Student: The target is a DUF6894 domain-containing protein from Alphaproteobacteria, possibly just one domain of it.

Its sequence is: MPRFFFNVHDGSEHPDAEGTELPDIAAARAYAVRYFGDLLRGDPCAFWNGEEWKMEVTDEAGLLLFSLHFHGVDSPALAPHGPTILI

The starting binder, a nanobody, is: QVQLVESGGGLVQVGGSLRLSCVVSGSVSDSSPMGWYRQAPGKRREMVADIISEDLKVYAGSVKGRFTISRDNAKKTSYLQMNNVKPEDTGVYYCRLRSLEHYWGQGTQVTVSS

Predicted structure:
Amino acid sequence: MPRFFFNVHDGSEHPDAEGTELPDIAAARAYAVRYFGDLLRGDPCAFWNGEEWKMEVTDEAGLLLFSLHFHGVDSPALAPHGPTILI
Amino acid sequence: QVQLVESGGGLVQVGGSLRLSCVVSGSVSDSSPMGWYRQAPGKRREMVADIISEDLKVYAGSVKGRFTISRDNAKKTSYLQMNNVKPEDTGVYYCRLRSLEHYWGQGTQVTVSS
């Protein structure tokens, strides 16, 4: 059964040293979505205080198979200097 | 401060059944991936079963159809039901919980006797 490594980056690196055996890449994609979602759900406030989150999934040789990215984008209305109000 | 405590190990006769439990304590999501691994003497630790959800469970080929993984999110507990056990199932069984860090229990011994 192939082994997949789910490496998480949230401003720090969290490499997956052990990996997880899964039957195929379809199972690895489903695993990644559930796992990433669980991490995001666990600390939603910390997300907005840190960098963009990503999960890079590799095989045993270290080849990147796919990645998930999660980031928030503020509109200009929330920019540090605020929106420009036109009179 | 996440801790995993396995229980339910012991001596079981070939063809018998045993249920392992893993209780999670500490600040962790109730939906974090959990799994059961085992290590026989002189062998590498191997995956036995992994559960993300009731719709996504994975089993090692050697236990498929005999073992069942489940979880009770309210109790933060994972279970491994071992049926029709074989001598090859002898080993130390570890619970794994996957968050940003990976957590392992101390292990519980299962010994299958003929």
């Amino acid at each position: 059964m192939p082994r997949f490594f789910f490496n998480v980056h949230d401003g720090s690196e969290h490499p997956d040293a052990e990996g997880t055996e899964l039957p195929d890449i379809a199972a690895a994609r489903a695993y990644a979505v559930r796992y990433f979602g669980d991490l995001l759900r666990g600390d939603p406030c910390a997300f907005w205080n840190g960098e963009e989150w990503k999960m890079e999934v590799t095989d045993e040789a270290g080849l990147l198979l796919f990645s998930l990215h999660f980031h928030g984008v503020d509109s200009p209305a929330l920019a540090p200097h605020g929106p420009t109000i036109l009179i | 401060q996440v801790q995993l405590v396995e229980s339910g190990g012991g001596l079981v006769q070939v063809g018998g059944s045993l249920r392992l439990s893993c209780v999670v304590s500490g600040s962790v999501s109730d939906s974090s991936p959990m799994g059961w691994y085992r290590q026989a003497p002189g062998k590498r630790r191997e995956m036995v079963a992994d559960i993300i959800s009731e719709d996504l469970k994975v089993y090692a080929g050697s236990v498929k159809g005999r073992f069942t993984i489940s979880r009770d999110n309210a109790k933060k507990t994972s279970y491994l039901q071992m049926n029709n056990v074989k001598p090859e199932d002898t080993g130390v069984y570890y619970c794994r919980l996957r968050s940003l860090e990976h957590y392992w229990g101390q292990g519980t011994q299962v010994t299958v006797s003929s």

Where does it sit?

Tutor: On a helix bearing target Y31, R34, Y35, D38, L39 and R41, and a neighbouring loop running through target D16, E18, T20 and L22. Numbering is sequential along each chain, not an antibody scheme. All structures and outcomes here are computed, with no experiment behind them.

Student: In CDR3, binder S99 hydrogen-bonds through its backbone to target Y35. Might the S99K variant be expected to bind more poorly?

Tutor: No, it should bind better, and it becomes the incumbent, our best design so far. The backbone bond remains. Lysine may suit the acidic surroundings, but no new contact explains the gain.

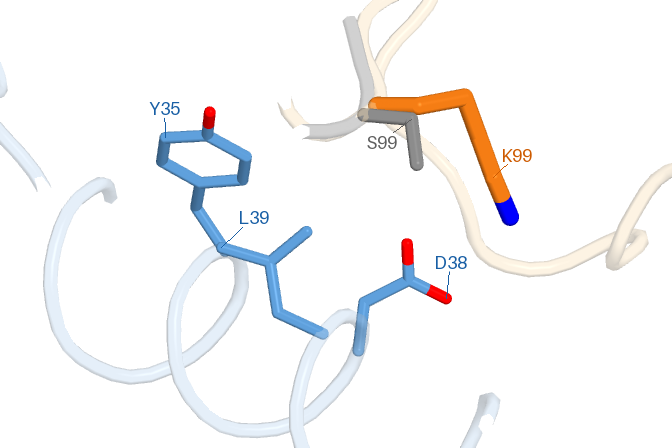
S99K near target Y35, D38 and L39, with the old side chain gray, the new one orange and target residues blue. The close-ups each come from a single predicted structure, whose polar contacts are dashed; the discussion ignores those that don't recur across predictions.

Student: Binder S31 in CDR1 hydrogen-bonds to target D38 and R41, and I52 in CDR2 rests against target Y31 and R34. Does S31R+I52F improve or worsen predicted binding?

Tutor: It worsens it greatly, leaving no reliable docked arrangement. Either larger side chain could crowd the helix.

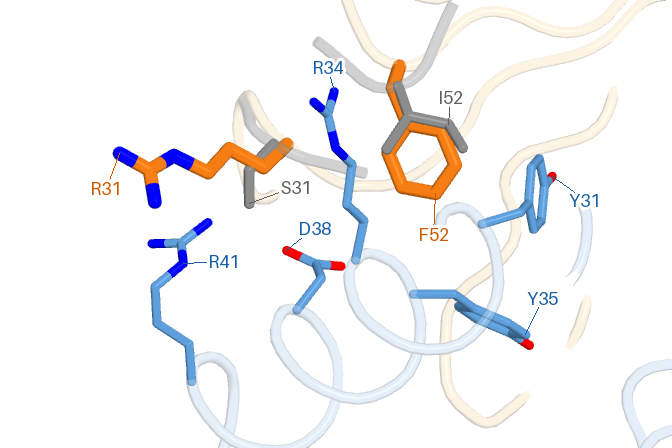
S31R+I52F near target Y31, R34, D38 and R41.

Student: Binder H102 touches and hydrogen-bonds to target E18. Does H102K lose or gain predicted affinity?

Tutor: It loses affinity. Lysine forms salt bridges with target D16 and E18 and bonds to the G19 backbone, but binder W104 leaves E18. Exposed charge pairs may not repay that lost packing.

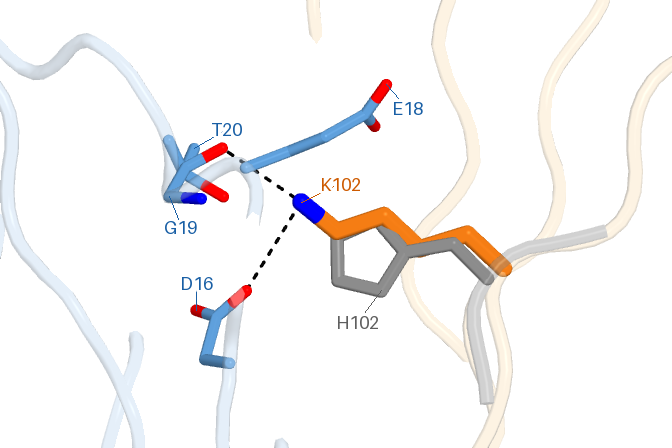
H102K near target D16, E18 and G19.

Student: Could S31T, at the serine bonded to target D38 and R41, give a tighter hold?

Tutor: No, the modelled hold stays similar, so the incumbent stands. Threonine keeps the D38 bond and adds packing there but drops the R41 bond, perhaps an even trade.

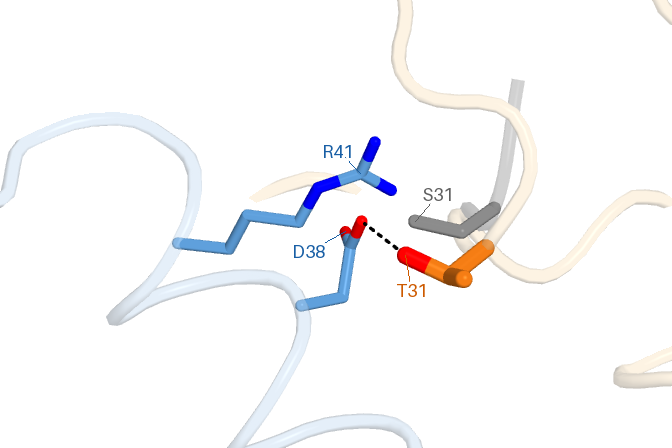
S31T near target D38 and R41.

Student: Binder D30 grazes target R41, while V58 lies against target L22 and P23. Is predicted binding worse or better with D30W+V58M?

Tutor: Much worse, with no trustworthy placement. Added bulk or the lost negative charge could be responsible; the substitutions cannot be separated.

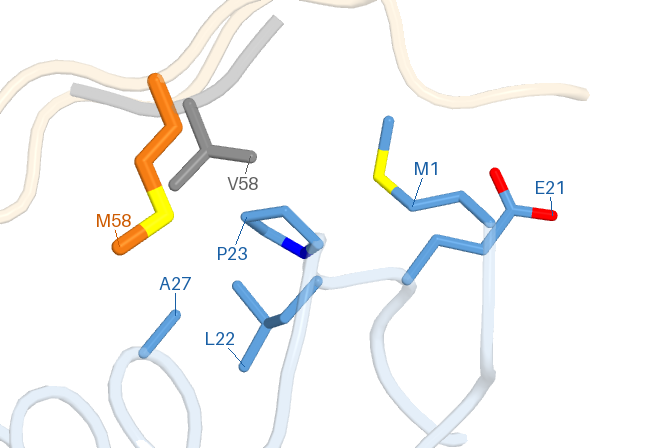
V58M near target M1, L22 and P23.

Student: Binder L56 touches target A30; R98 engages target F6, D16, T20 and Y35; K99 bonds to target Y35; E101 has no lasting partner. True or false: L56N+R98Q+K99L+E101R weakens predicted binding.

Tutor: True. Binder N56 hardly reaches target A30, and Q98 bonds to target T20 and Y31 but lacks the D16 salt bridge. L99 keeps the backbone bond, and R101 finds no partner. No single substitution can be blamed.

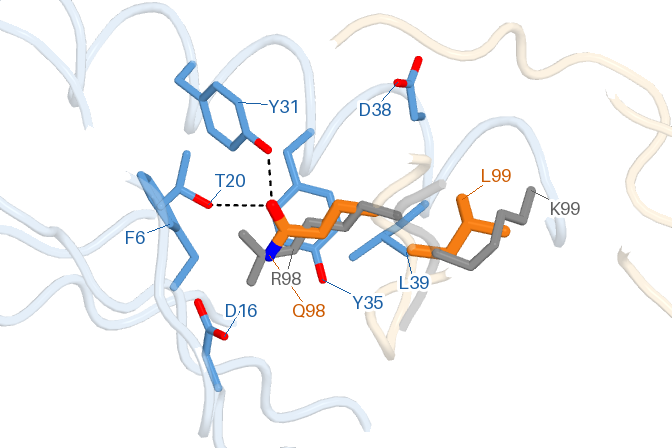
R98Q+K99L near target D16, T20, Y31 and Y35.

Student: Binder S31 bonds to target D38 and R41, and P33 sits against target Y31 and Y35. Might S31T+P33I be expected to bind more poorly?

Tutor: No, it should bind better, and both substitutions carry forward. Binder T31 bonds to and nestles against target R34, D38 and R41, while I33 covers both tyrosines and R34. Since S31T alone is neutral, isoleucine probably matters, by itself or by reseating threonine.

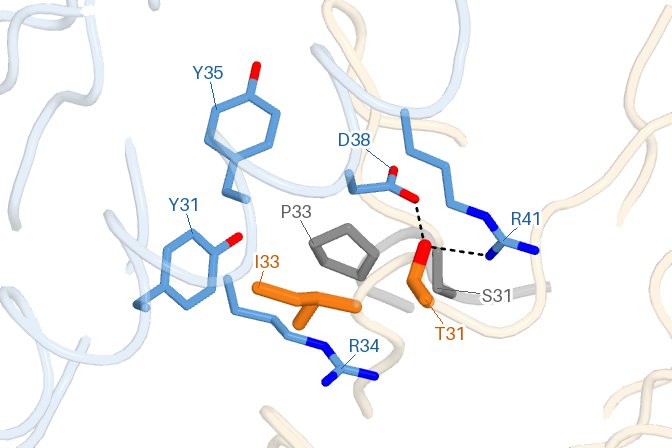
S31T+P33I near target Y31, R34, Y35, D38 and R41.

Student: Binder K99 still has its backbone bond to target Y35. Does K99Y improve or worsen predicted binding?

Tutor: It worsens it sharply. Tyrosine reaches target L39, but the backbone bond disappears and CDR1 loses contacts with target R34 and D38. The ring may push the binder off its seat.

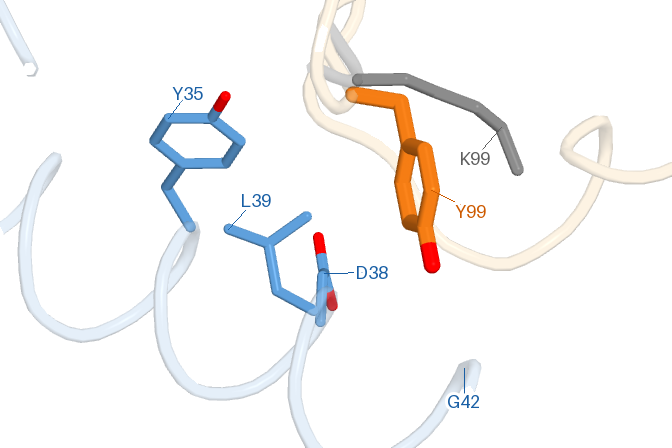
K99Y near target Y35, D38 and L39.

Student: Binder D30 only brushes target R34 and R41. Does D30E lose or gain predicted affinity?

Tutor: Neither, and D30 stays. Glutamate brushes the same arginines, so extra length with the same charge seems to add nothing.

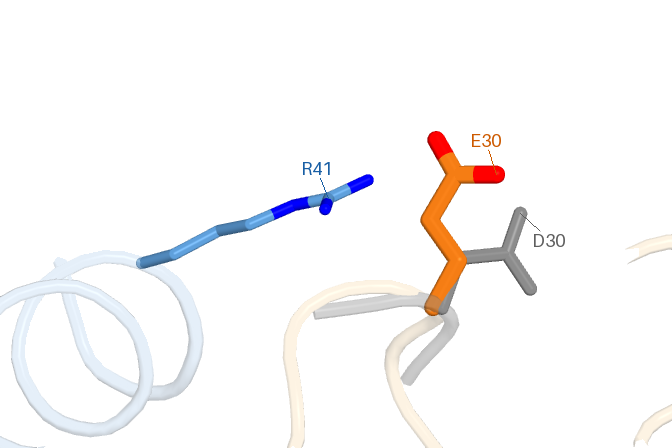
D30E near target R41.

Student: Binder S32 hydrogen-bonds to target D38, and R98 pairs with target D16 and bonds to Y35. Could S32K+R98Y give a tighter hold?

Tutor: No, a far looser one is predicted, with no convincing bound structure. Either a long lysine or a rigid ring might fit badly against the helix.

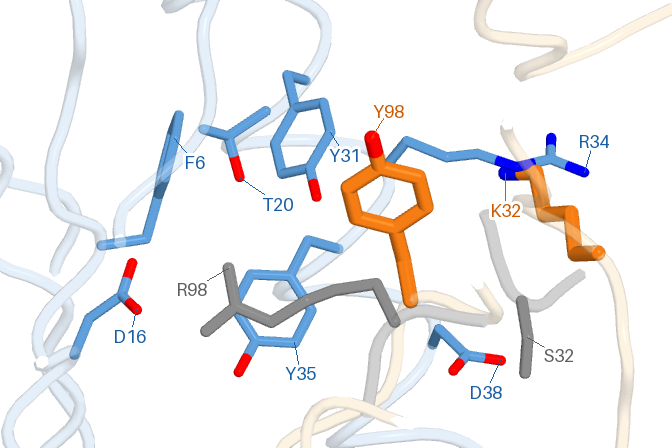
S32K+R98Y laid onto the earlier design's pose, near target D16, Y35 and D38.

Student: In CDR2, binder D50 makes only glancing contact with target T20, E21 and L22. Is predicted binding worse or better with D50M?

Tutor: Better, giving a new incumbent. Methionine settles against target L22 and Y31. It probably fills a hydrophobic patch while removing an acid from beside target E21.

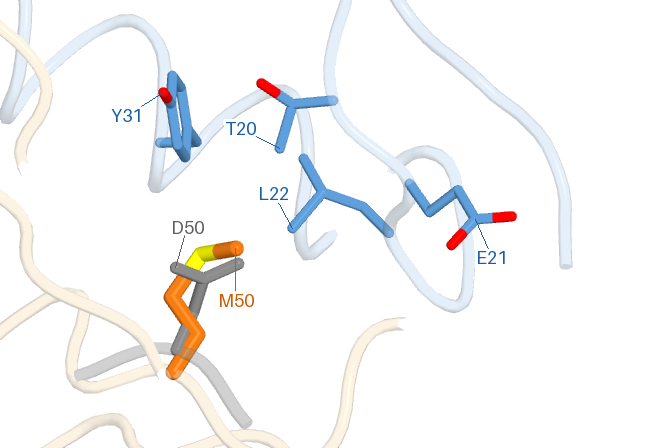
D50M near target E21, L22 and Y31.

Student: Binder S29 bonds to target D38, and I33 covers target Y31, R34 and Y35. True or false: S29L+I33G weakens predicted binding.

Tutor: True, drastically, and no dependable complex emerges. Leucine lacks serine's hydroxyl and glycine has no side chain to pack, so either could contribute.

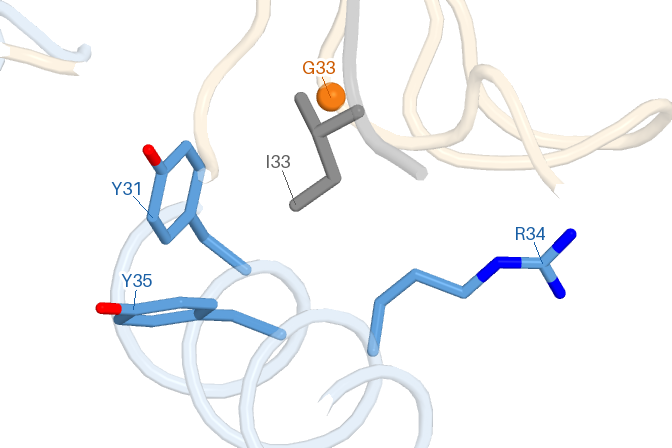
I33G laid onto the earlier design's pose, near target Y31, R34 and Y35.

Student: Binder R98 forms a salt bridge with target D16 and lies along Y35, bonding to it. Might R98W be expected to bind more poorly?

Tutor: Yes, far poorer binding is expected, with no credible docking. Tryptophan is probably too broad for a space that accepts a slender, flexible side chain.

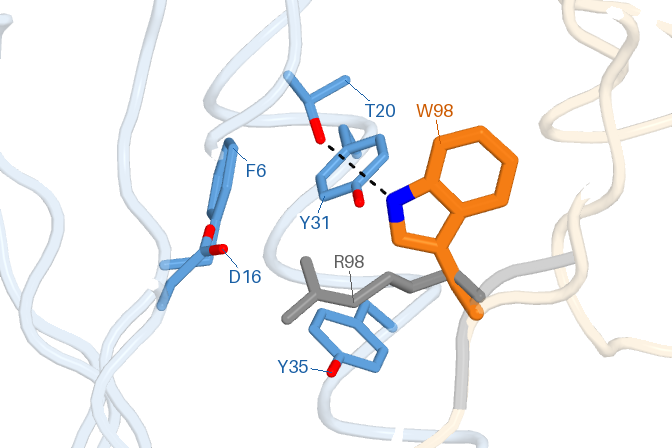
R98W near target D16, Y31 and Y35.

Student: Binder R96 pairs with target E18 and bonds to the G19 backbone. Does R96I improve or worsen predicted binding?

Tutor: It worsens it. Isoleucine makes no lasting contact, presumably lacking the reach and hydrogen-bond donors that this acidic loop rewards.

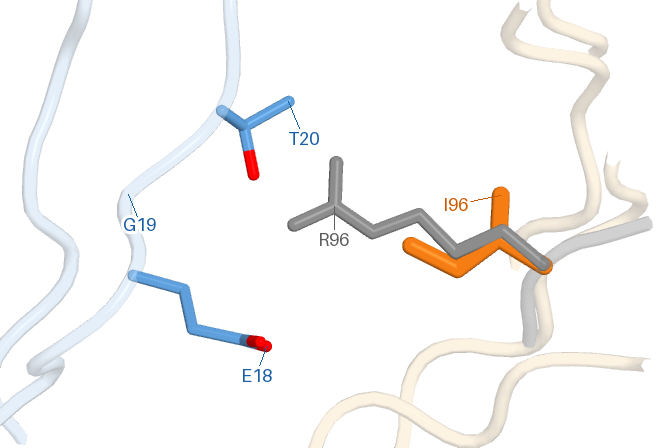
R96I near target E18, G19 and T20.

Student: Binder S32 bonds to target D38, E54 has no regular partner, R98 engages target D16 and Y35, and H102 contacts target D16 and E18. Does S32V+E54P+R98Q+H102K lose or gain predicted affinity?

Tutor: It gains, and all four are kept. Binder V32 bonds to target D38 through its backbone, P54 skims target R34, and Q98 bonds to and packs against target Y31 and Y35. Binder K102 takes over the salt bridge to target D16.

Student: Yet H102K alone, and R98Q in other company, are predicted to lose.

Tutor: Context seems to matter. Lysine may supply the charge that glutamine gives up, though nothing isolates that pairing.

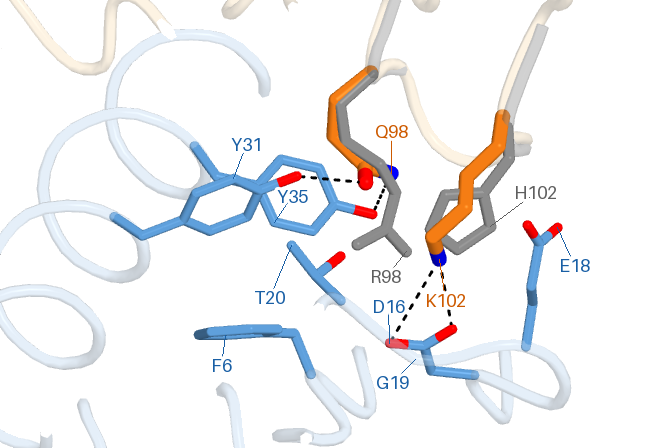
R98Q+H102K near target D16, E18, Y31 and Y35.

Student: Binder L100 nestles among target V8, H14 and L39. Could L100T give a tighter hold?

Tutor: No, a looser one is predicted. Threonine retains target H14 and adds a backbone bond to Y35, but loses V8 and L39. It is probably too small and polar for this pocket.

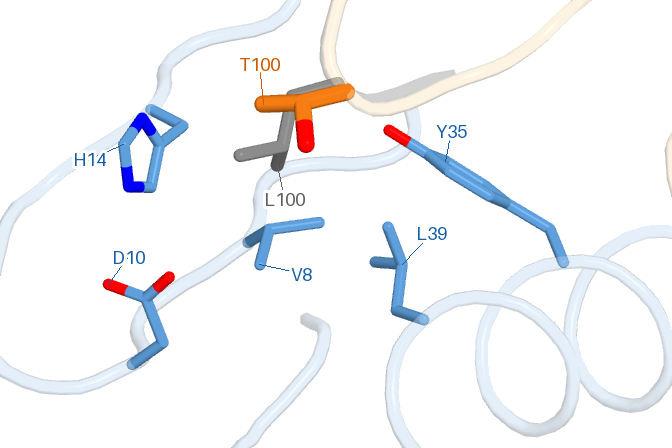
L100T near target V8, H14 and L39.

Student: Binder Q98 packs against and bonds to target Y31 and Y35. Is predicted binding worse or better with Q98T?

Tutor: Far worse. Threonine loses both tyrosines and merely grazes target D38, while CDR1 contacts with the helix fall away. It seems too short to anchor this position.

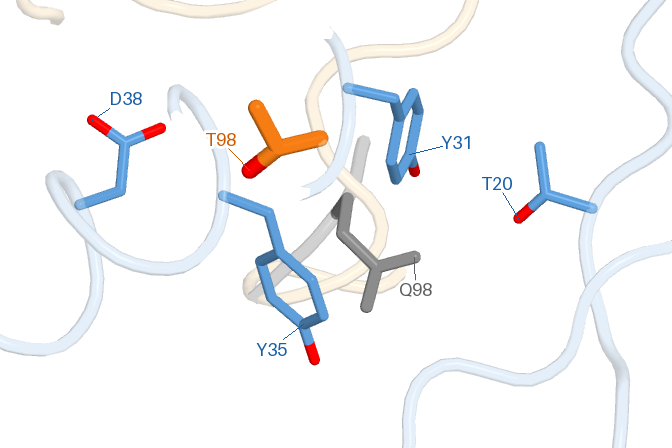
Q98T near target Y31, Y35 and D38.

Student: Binder M50 rests on target L22 and Y31. True or false: M50D weakens predicted binding.

Tutor: True, so methionine stays. Aspartate again scarcely touches target T20, E21 and L22. This reversal supports the inference that hydrophobic packing helps here.

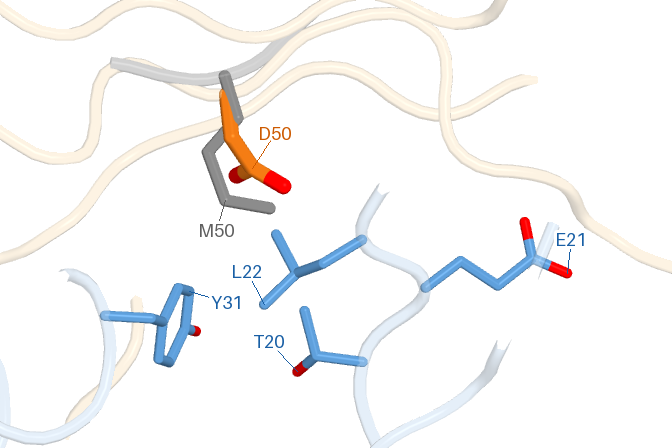
M50D near target E21, L22 and Y31.

Student: Which design comes out best overall?

Tutor: The one carrying S31T+S32V+P33I+D50M+E54P+R98Q+S99K+H102K. It is predicted to bind far better than the start, with a confidently modelled interface.

Its sequence is: QVQLVESGGGLVQVGGSLRLSCVVSGSVSDTVIMGWYRQAPGKRREMVAMIISPDLKVYAGSVKGRFTISRDNAKKTSYLQMNNVKPEDTGVYYCRLQKLEKYWGQGTQVTVSS

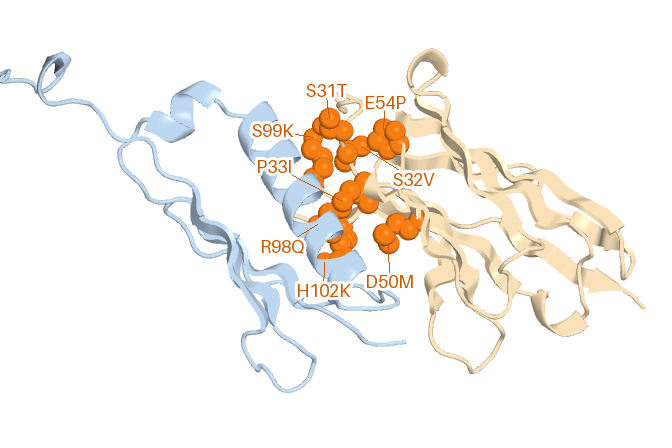
The final complex, target pale blue and binder pale orange, with side chains that differ from the start as orange spheres.

Student: What does this target want from a binder?

Tutor: The predictions favor hydrophobic packing bordered by well-placed polar groups. Binder I33, M50 and I52 cover the patch around target Y31, and L100 fills the pocket of target V8, H14 and L39. Small hydroxyl side chains at binder 29 and 31, plus the backbone at 32, hold target D38, with an acid at binder 30 near target R41.

Binder 98 suits a long, flexible polar side chain, glutamine or arginine, reaching target Y35. They also favor arginine at binder 96 beside the acidic loop, and lysine at 99. Lysine at 102 is favored only in combination.

They disfavor aromatic rings at binder 98 and 99, threonine at 98 or 100, isoleucine at 96 and aspartate at 50. Bulky CDR1 substitutions look risky, though they appear only alongside other changes, and extra salt bridges alone do not ensure better predicted binding.